# Designing a minibinder for an archaeal Roadblock/LAMTOR2 protein

Our target is a Roadblock/LAMTOR2 domain-containing protein from Archaea.

Here is its sequence: MAVAVEALRKLLHDFNARTGSKMSAIVSRSGVPVAWVLPDDAQVDNFATMAATLLGALEVIYATMKANPPTHVTVESEGGILSVREVTGKMFFVAMAERRSPALVRAIDEVIAKAKGLTS

And here is the starting binder: HPTKADLDALLERRGVTDEFEEVKNELVDEYKEAKAAGDKDKAREAKAKIDFLKGLLANVKKDLVVDMDELTDDQVVKIARLHVENMRKMLLPQ

Every structure we discuss is computed, and every verdict on binding comes from a prediction, not a measurement.

## Along the binder's helix 3

We begin with F52E, and swapping it in is predicted to leave us with a weaker binder. In helix 3 of the binder, F52 lies against the target's A57 and V60. Glutamate keeps V60 but loses A57. Those target side chains are nonpolar, so they probably offer a charged group little in return for the water it gives up. The starting design remains the running best.

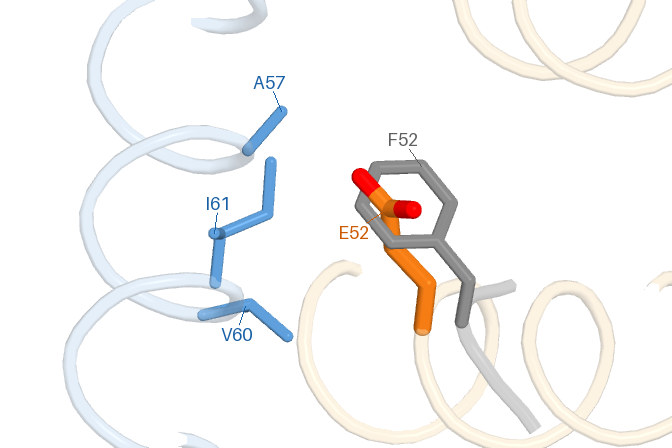
Here is F52E near the target's A57, V60 and I61, with the old side chain gray, the new one orange and target residues blue. Here and below, any dashes link polar atoms that lie close in one sampled model; the text goes by what most predictions agree on, which may be fewer bonds.

In step two, the binder is changed by N59L, and what follows is a predicted gain in binding. The asparagine makes a hydrogen bond to the backbone of the target's G56. Leucine gives that up and rests against the target's G56 and E59. Glycine has no side chain and leaves the helix surface open, so covering it may be worth more than the hydrogen bond. We carry N59L forward.

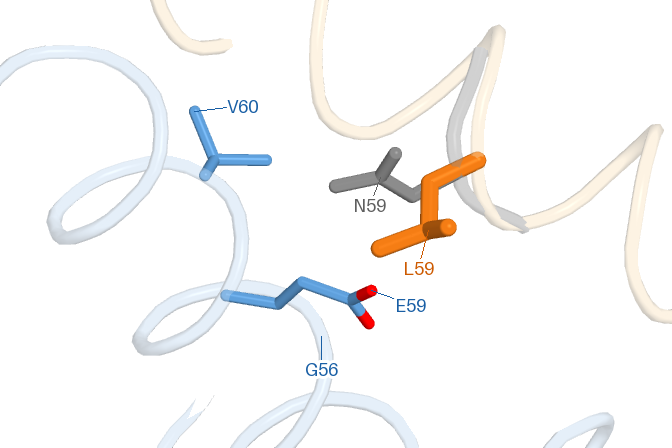
This is N59L with the target's G56, E59 and V60.

When V66Y is introduced into the running best, modelled binding is weakened. Further along helix 3, the binder's valine touches K90 in a target loop, and so does the tyrosine. The larger ring finds no new partner, though the contacts don't tell us why it does worse. We keep the valine.

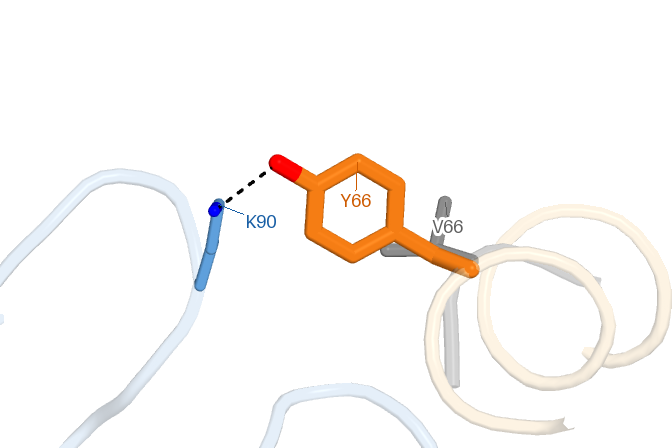
Here we see V66Y beside the target's K90.

## Helix 4 and the target's T53

Step four brings two changes, H83Y and N86Y, and with them the binder is expected to bind far less avidly. Both sit in the binder's helix 4, and both original residues hydrogen-bond to the target's T53. H83 also bonds to the backbone of the target's S30 and nestles against T49, A52 and T53. With the tyrosines, the prediction cannot place the binder reliably. The rings may be too bulky, but we cannot divide the blame, and we keep neither.

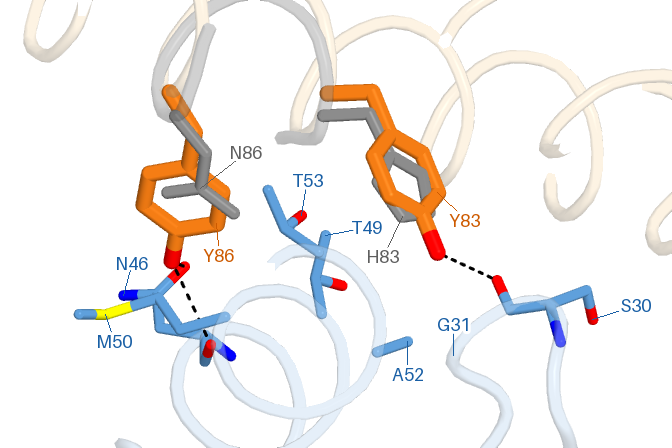
H83Y and N86Y appear among the target's S30, G31, N46, T49, M50, A52 and T53.

Now H83E, on its own, greatly weakens predicted binding. Again we get no trustworthy model of the complex. Histidine offers a compact ring that can both donate and accept hydrogen bonds, whereas a charged glutamate can only accept them. This site seems to need the histidine's particular shape and bonding pattern, so H83 stays.

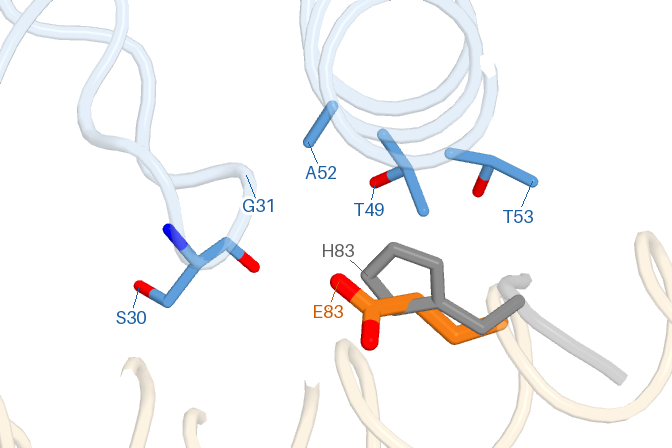
This is H83E with the target's S30, G31, T49, A52 and T53.

## Around the target's S30 loop and D45

In step six, the variant carrying D63N and K89A is predicted to bind the target better. The binder's residue 63, in helix 3, lies against the target's R29 and S30 before and after. Residue 89, in helix 4, has no consistent partner on the target as either lysine or alanine. In the starting design, D63 forms a salt bridge with R29 but also sits near the target's negative E59, so a neutral amide might be more comfortable here. The contacts don't settle that, and neither change is tested alone. Both join the running best.

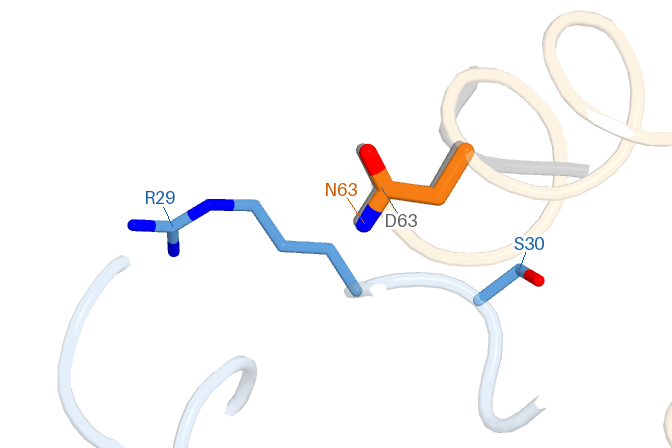
Here is D63N next to the target's R29 and S30.

Swapping in I79A is expected to leave a much weaker binder. The isoleucine, in the binder's helix 4, leans on the target's V32, and with alanine there is no dependable placement of the binder. Presumably a methyl group cannot fill that hydrophobic space, and the isoleucine may also support the binder's own fold. We hold on to I79.

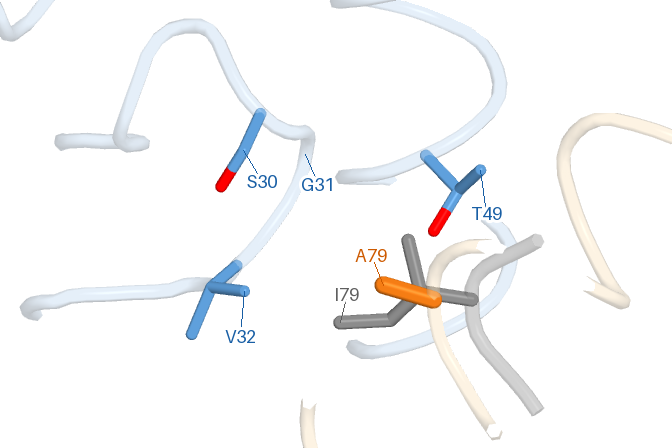
We see I79A with the target's S30, G31, V32 and T49.

Next the binder is changed by L82K and M90I, both in helix 4, and what follows is severe impairment of modelled binding. L82 lies across the target's D45 and T49. Lysine keeps those neighbours and adds a hydrogen bond to the target's N46, while the binder's K78 loses its packing against D45. The binder's M90 only grazes the target's T53 and A57, and isoleucine grazes just T53. Perhaps the new lysine disturbs K78, but either change could be responsible. Both are dropped.

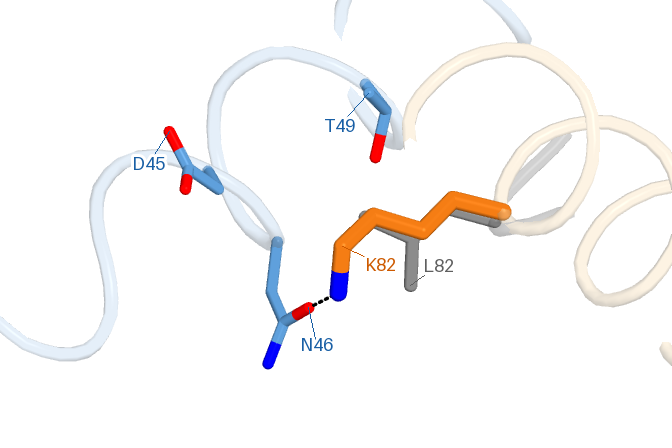
This view shows L82K with the target's D45, N46 and T49.

When D67E is introduced in step nine, predicted binding is sharply weakened. In the binder's helix 3, D67 hydrogen-bonds to the target's S28 and S30 and touches V32. Glutamate keeps the bonds but loses V32, while the binder's N86 picks up the target's M50. Notice that the charge and the bonding partners are unchanged. The likely problem is reach, since an extra methylene has to fit between the same attachment points. The aspartate stays.

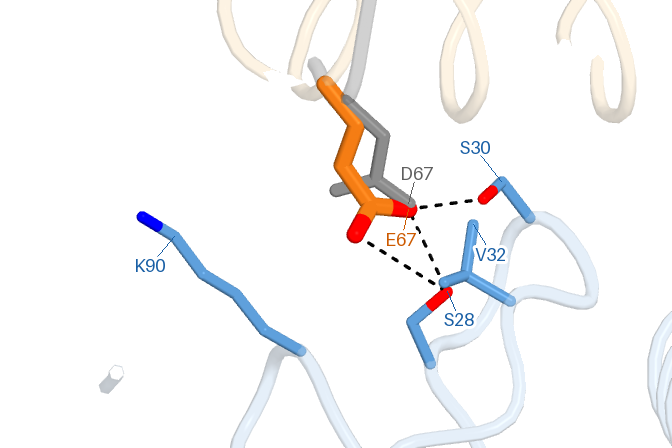
Here is D67E with the target's S28, S30, V32 and K90.

## The target's helix from G56 to I61

With F52L, our model suggests the binder may well bind the target more avidly. In the running best, the binder's F52 meets the target's A57, V60 and I61, and leucine meets them all too. Nearby, the binder's L56 loses touch with V60, so added contacts don't explain the gain. Leucine keeps the nonpolar character that glutamate lacks, and it may settle into this patch more easily than a rigid ring. F52L goes forward.

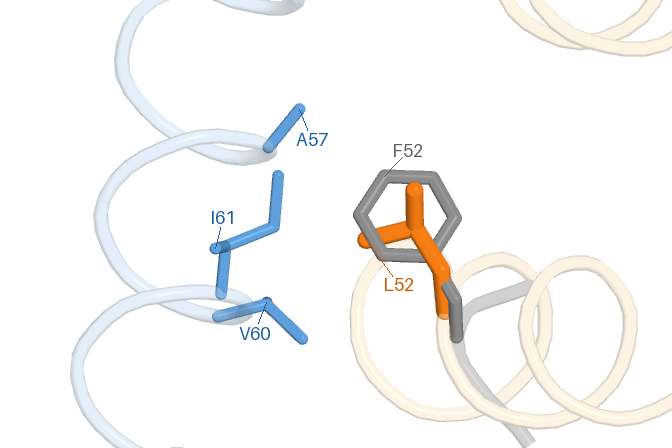
This is F52L against the target's A57, V60 and I61.

In step eleven, the pair L59I and L71Y greatly weakens computed binding. The binder's L59 covers the target's G56, and isoleucine extends that contact to E59 and V60. In a binder loop, residue 71 touches the target's V32 as either leucine or tyrosine.

But contacts shift elsewhere. The binder's I79 gains the target's T49, and its N86 gains a hydrogen bond to that residue's backbone. Meanwhile, the binder's L52, L56 and H83 lose the target's I61, A57 and T49, respectively. Isoleucine's branch near the backbone, or tyrosine's bulk, may be nudging the whole binder. We cannot say which, and both leucines stay.

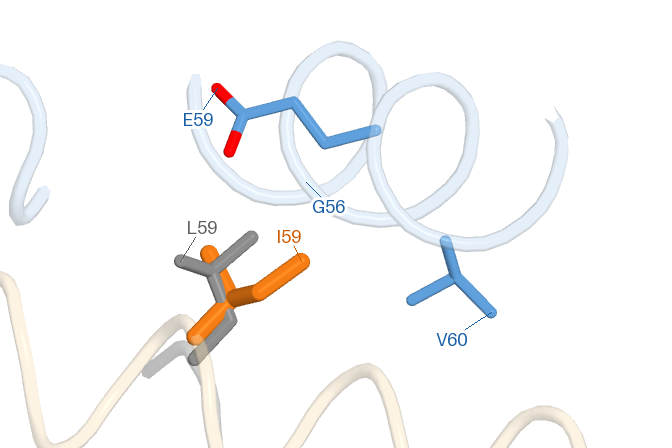
We see L59I with the target's G56, E59 and V60.

## Contacts across helices 3 and 4

The K78N variant is predicted to bind the target about as well as the running best. In the binder's helix 4, K78 lies against the target's D45 and forms a salt bridge, while the shorter asparagine hardly reaches it. So the bridge seems to contribute little, perhaps because water competes for both charges. With nothing gained, we keep K78.

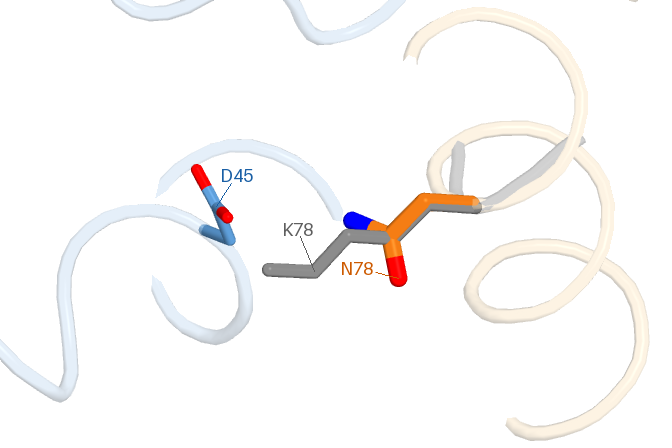
Here is K78N beside the target's D45.

Swapping in N86L, in step thirteen, is expected to leave a far weaker binder. The binder's asparagine touches the target's T53 and hydrogen-bonds to it. Leucine touches the target's M50 and T53 but cannot make that bond. The binder's L52 also loses the target's I61, and its H83 loses A52. Compare N59L: the same substitution has the opposite predicted effect here, probably because the threonine's hydroxyl needs a polar partner. N86 stays.

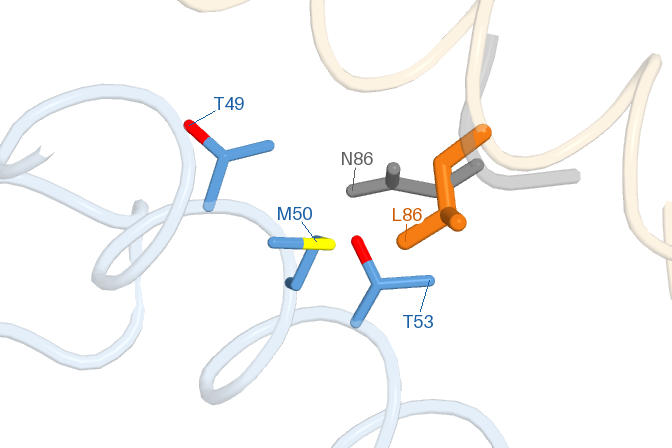
This is N86L with the target's T49, M50 and T53.

Now the binder is changed by D67K, and what follows is a large loss of predicted binding. The aspartate's hydrogen bonds to the target's S28 and S30 give way to a complex that cannot be modelled with confidence. Lysine is longer and oppositely charged, and it cannot accept hydrogen bonds from those serines. Together with D67E, this suggests that the site needs a short acceptor. We keep D67.

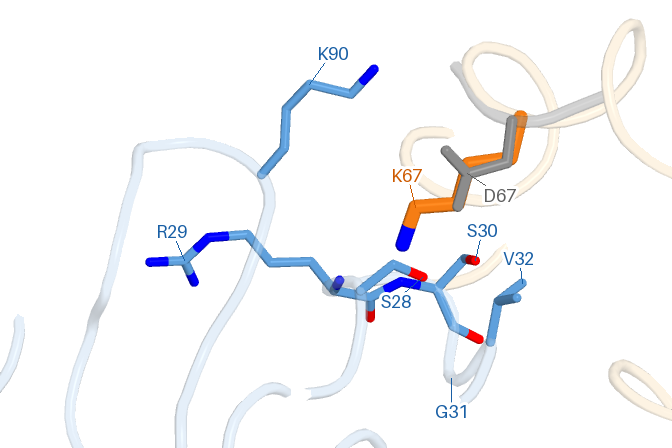
The D67K variant is laid onto the earlier design's pose, with the target's S28, R29, S30, G31, V32 and K90.

When M90F is introduced into the running best, modelled binding is left essentially unchanged. Near the end of the binder's helix 4, methionine only brushes the target's T53 and A57, whereas phenylalanine rests properly against T53 and L54. Closer contact brings no clear benefit, which suggests this position is peripheral. The methionine stays.

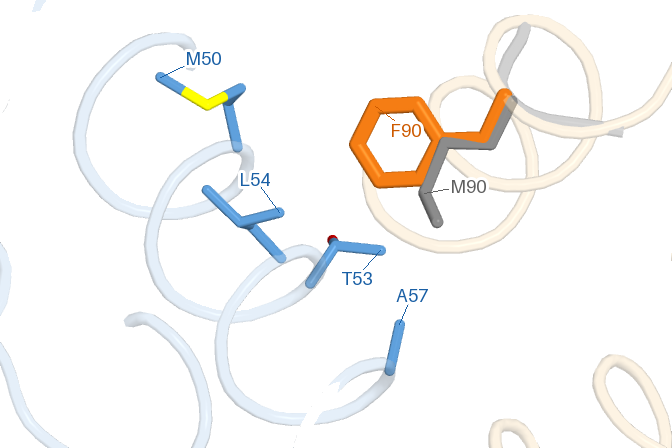
Here is M90F with the target's M50, T53, L54 and A57.

With L52A, the binder is expected to bind much less avidly. The binder's leucine spans the target's A57, V60 and I61, while alanine scarcely reaches V60. Being nonpolar is apparently not enough: the side chain must also be large enough to cover the patch. We keep the leucine.

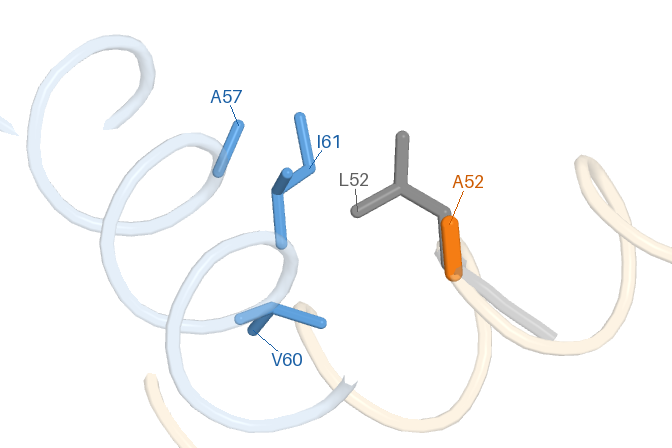
We see L52A with the target's A57, V60 and I61.

## What this target wants

Our overall best design carries F52L, N59L, D63N and K89A. It is predicted to bind far better than the starting design, and its interface is modelled with confidence.

Here is its sequence: HPTKADLDALLERRGVTDEFEEVKNELVDEYKEAKAAGDKDKAREAKAKIDLLKGLLALVKKNLVVDMDELTDDQVVKIARLHVENMRAMLLPQ

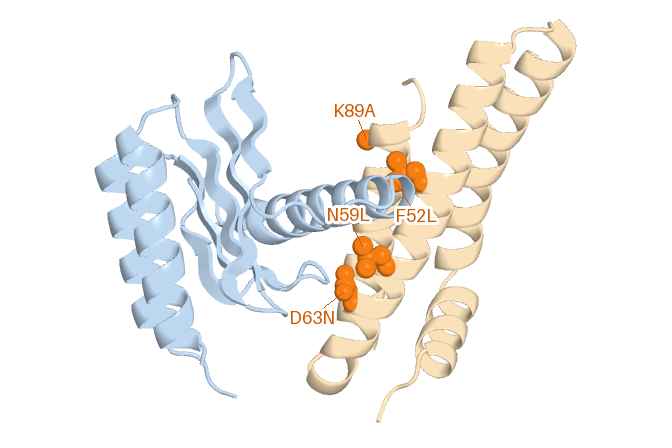
This is the whole final complex, with the target pale blue, the binder pale orange and side chains that differ from the start as orange spheres.

So what do the predictions favor? Along the target's helix from G56 to I61, they favor leucines at binder positions 52 and 59, flanking the untested L56. At 52, leucine does better than phenylalanine, while glutamate and especially alanine do badly. Beside the target's V32, they favor the hydrophobic bulk of the binder's I79.

They also favor precisely fitted polar side chains on the binder: D67 for the target's S28 and S30, H83 for the S30 backbone and T53, and N86 for T53. Neutral residues at binder positions 63 and 89 are favored as a pair, while 78 and 90 each tolerate a substitution.

The predictions argue against lengthening D67, replacing H83, making residue 86 hydrophobic or putting tyrosine at 66, and against the pairs L82K with M90I and L59I with L71Y. Above all, they favor side chains that match the size and chemistry of each site over ones that merely touch more of the target.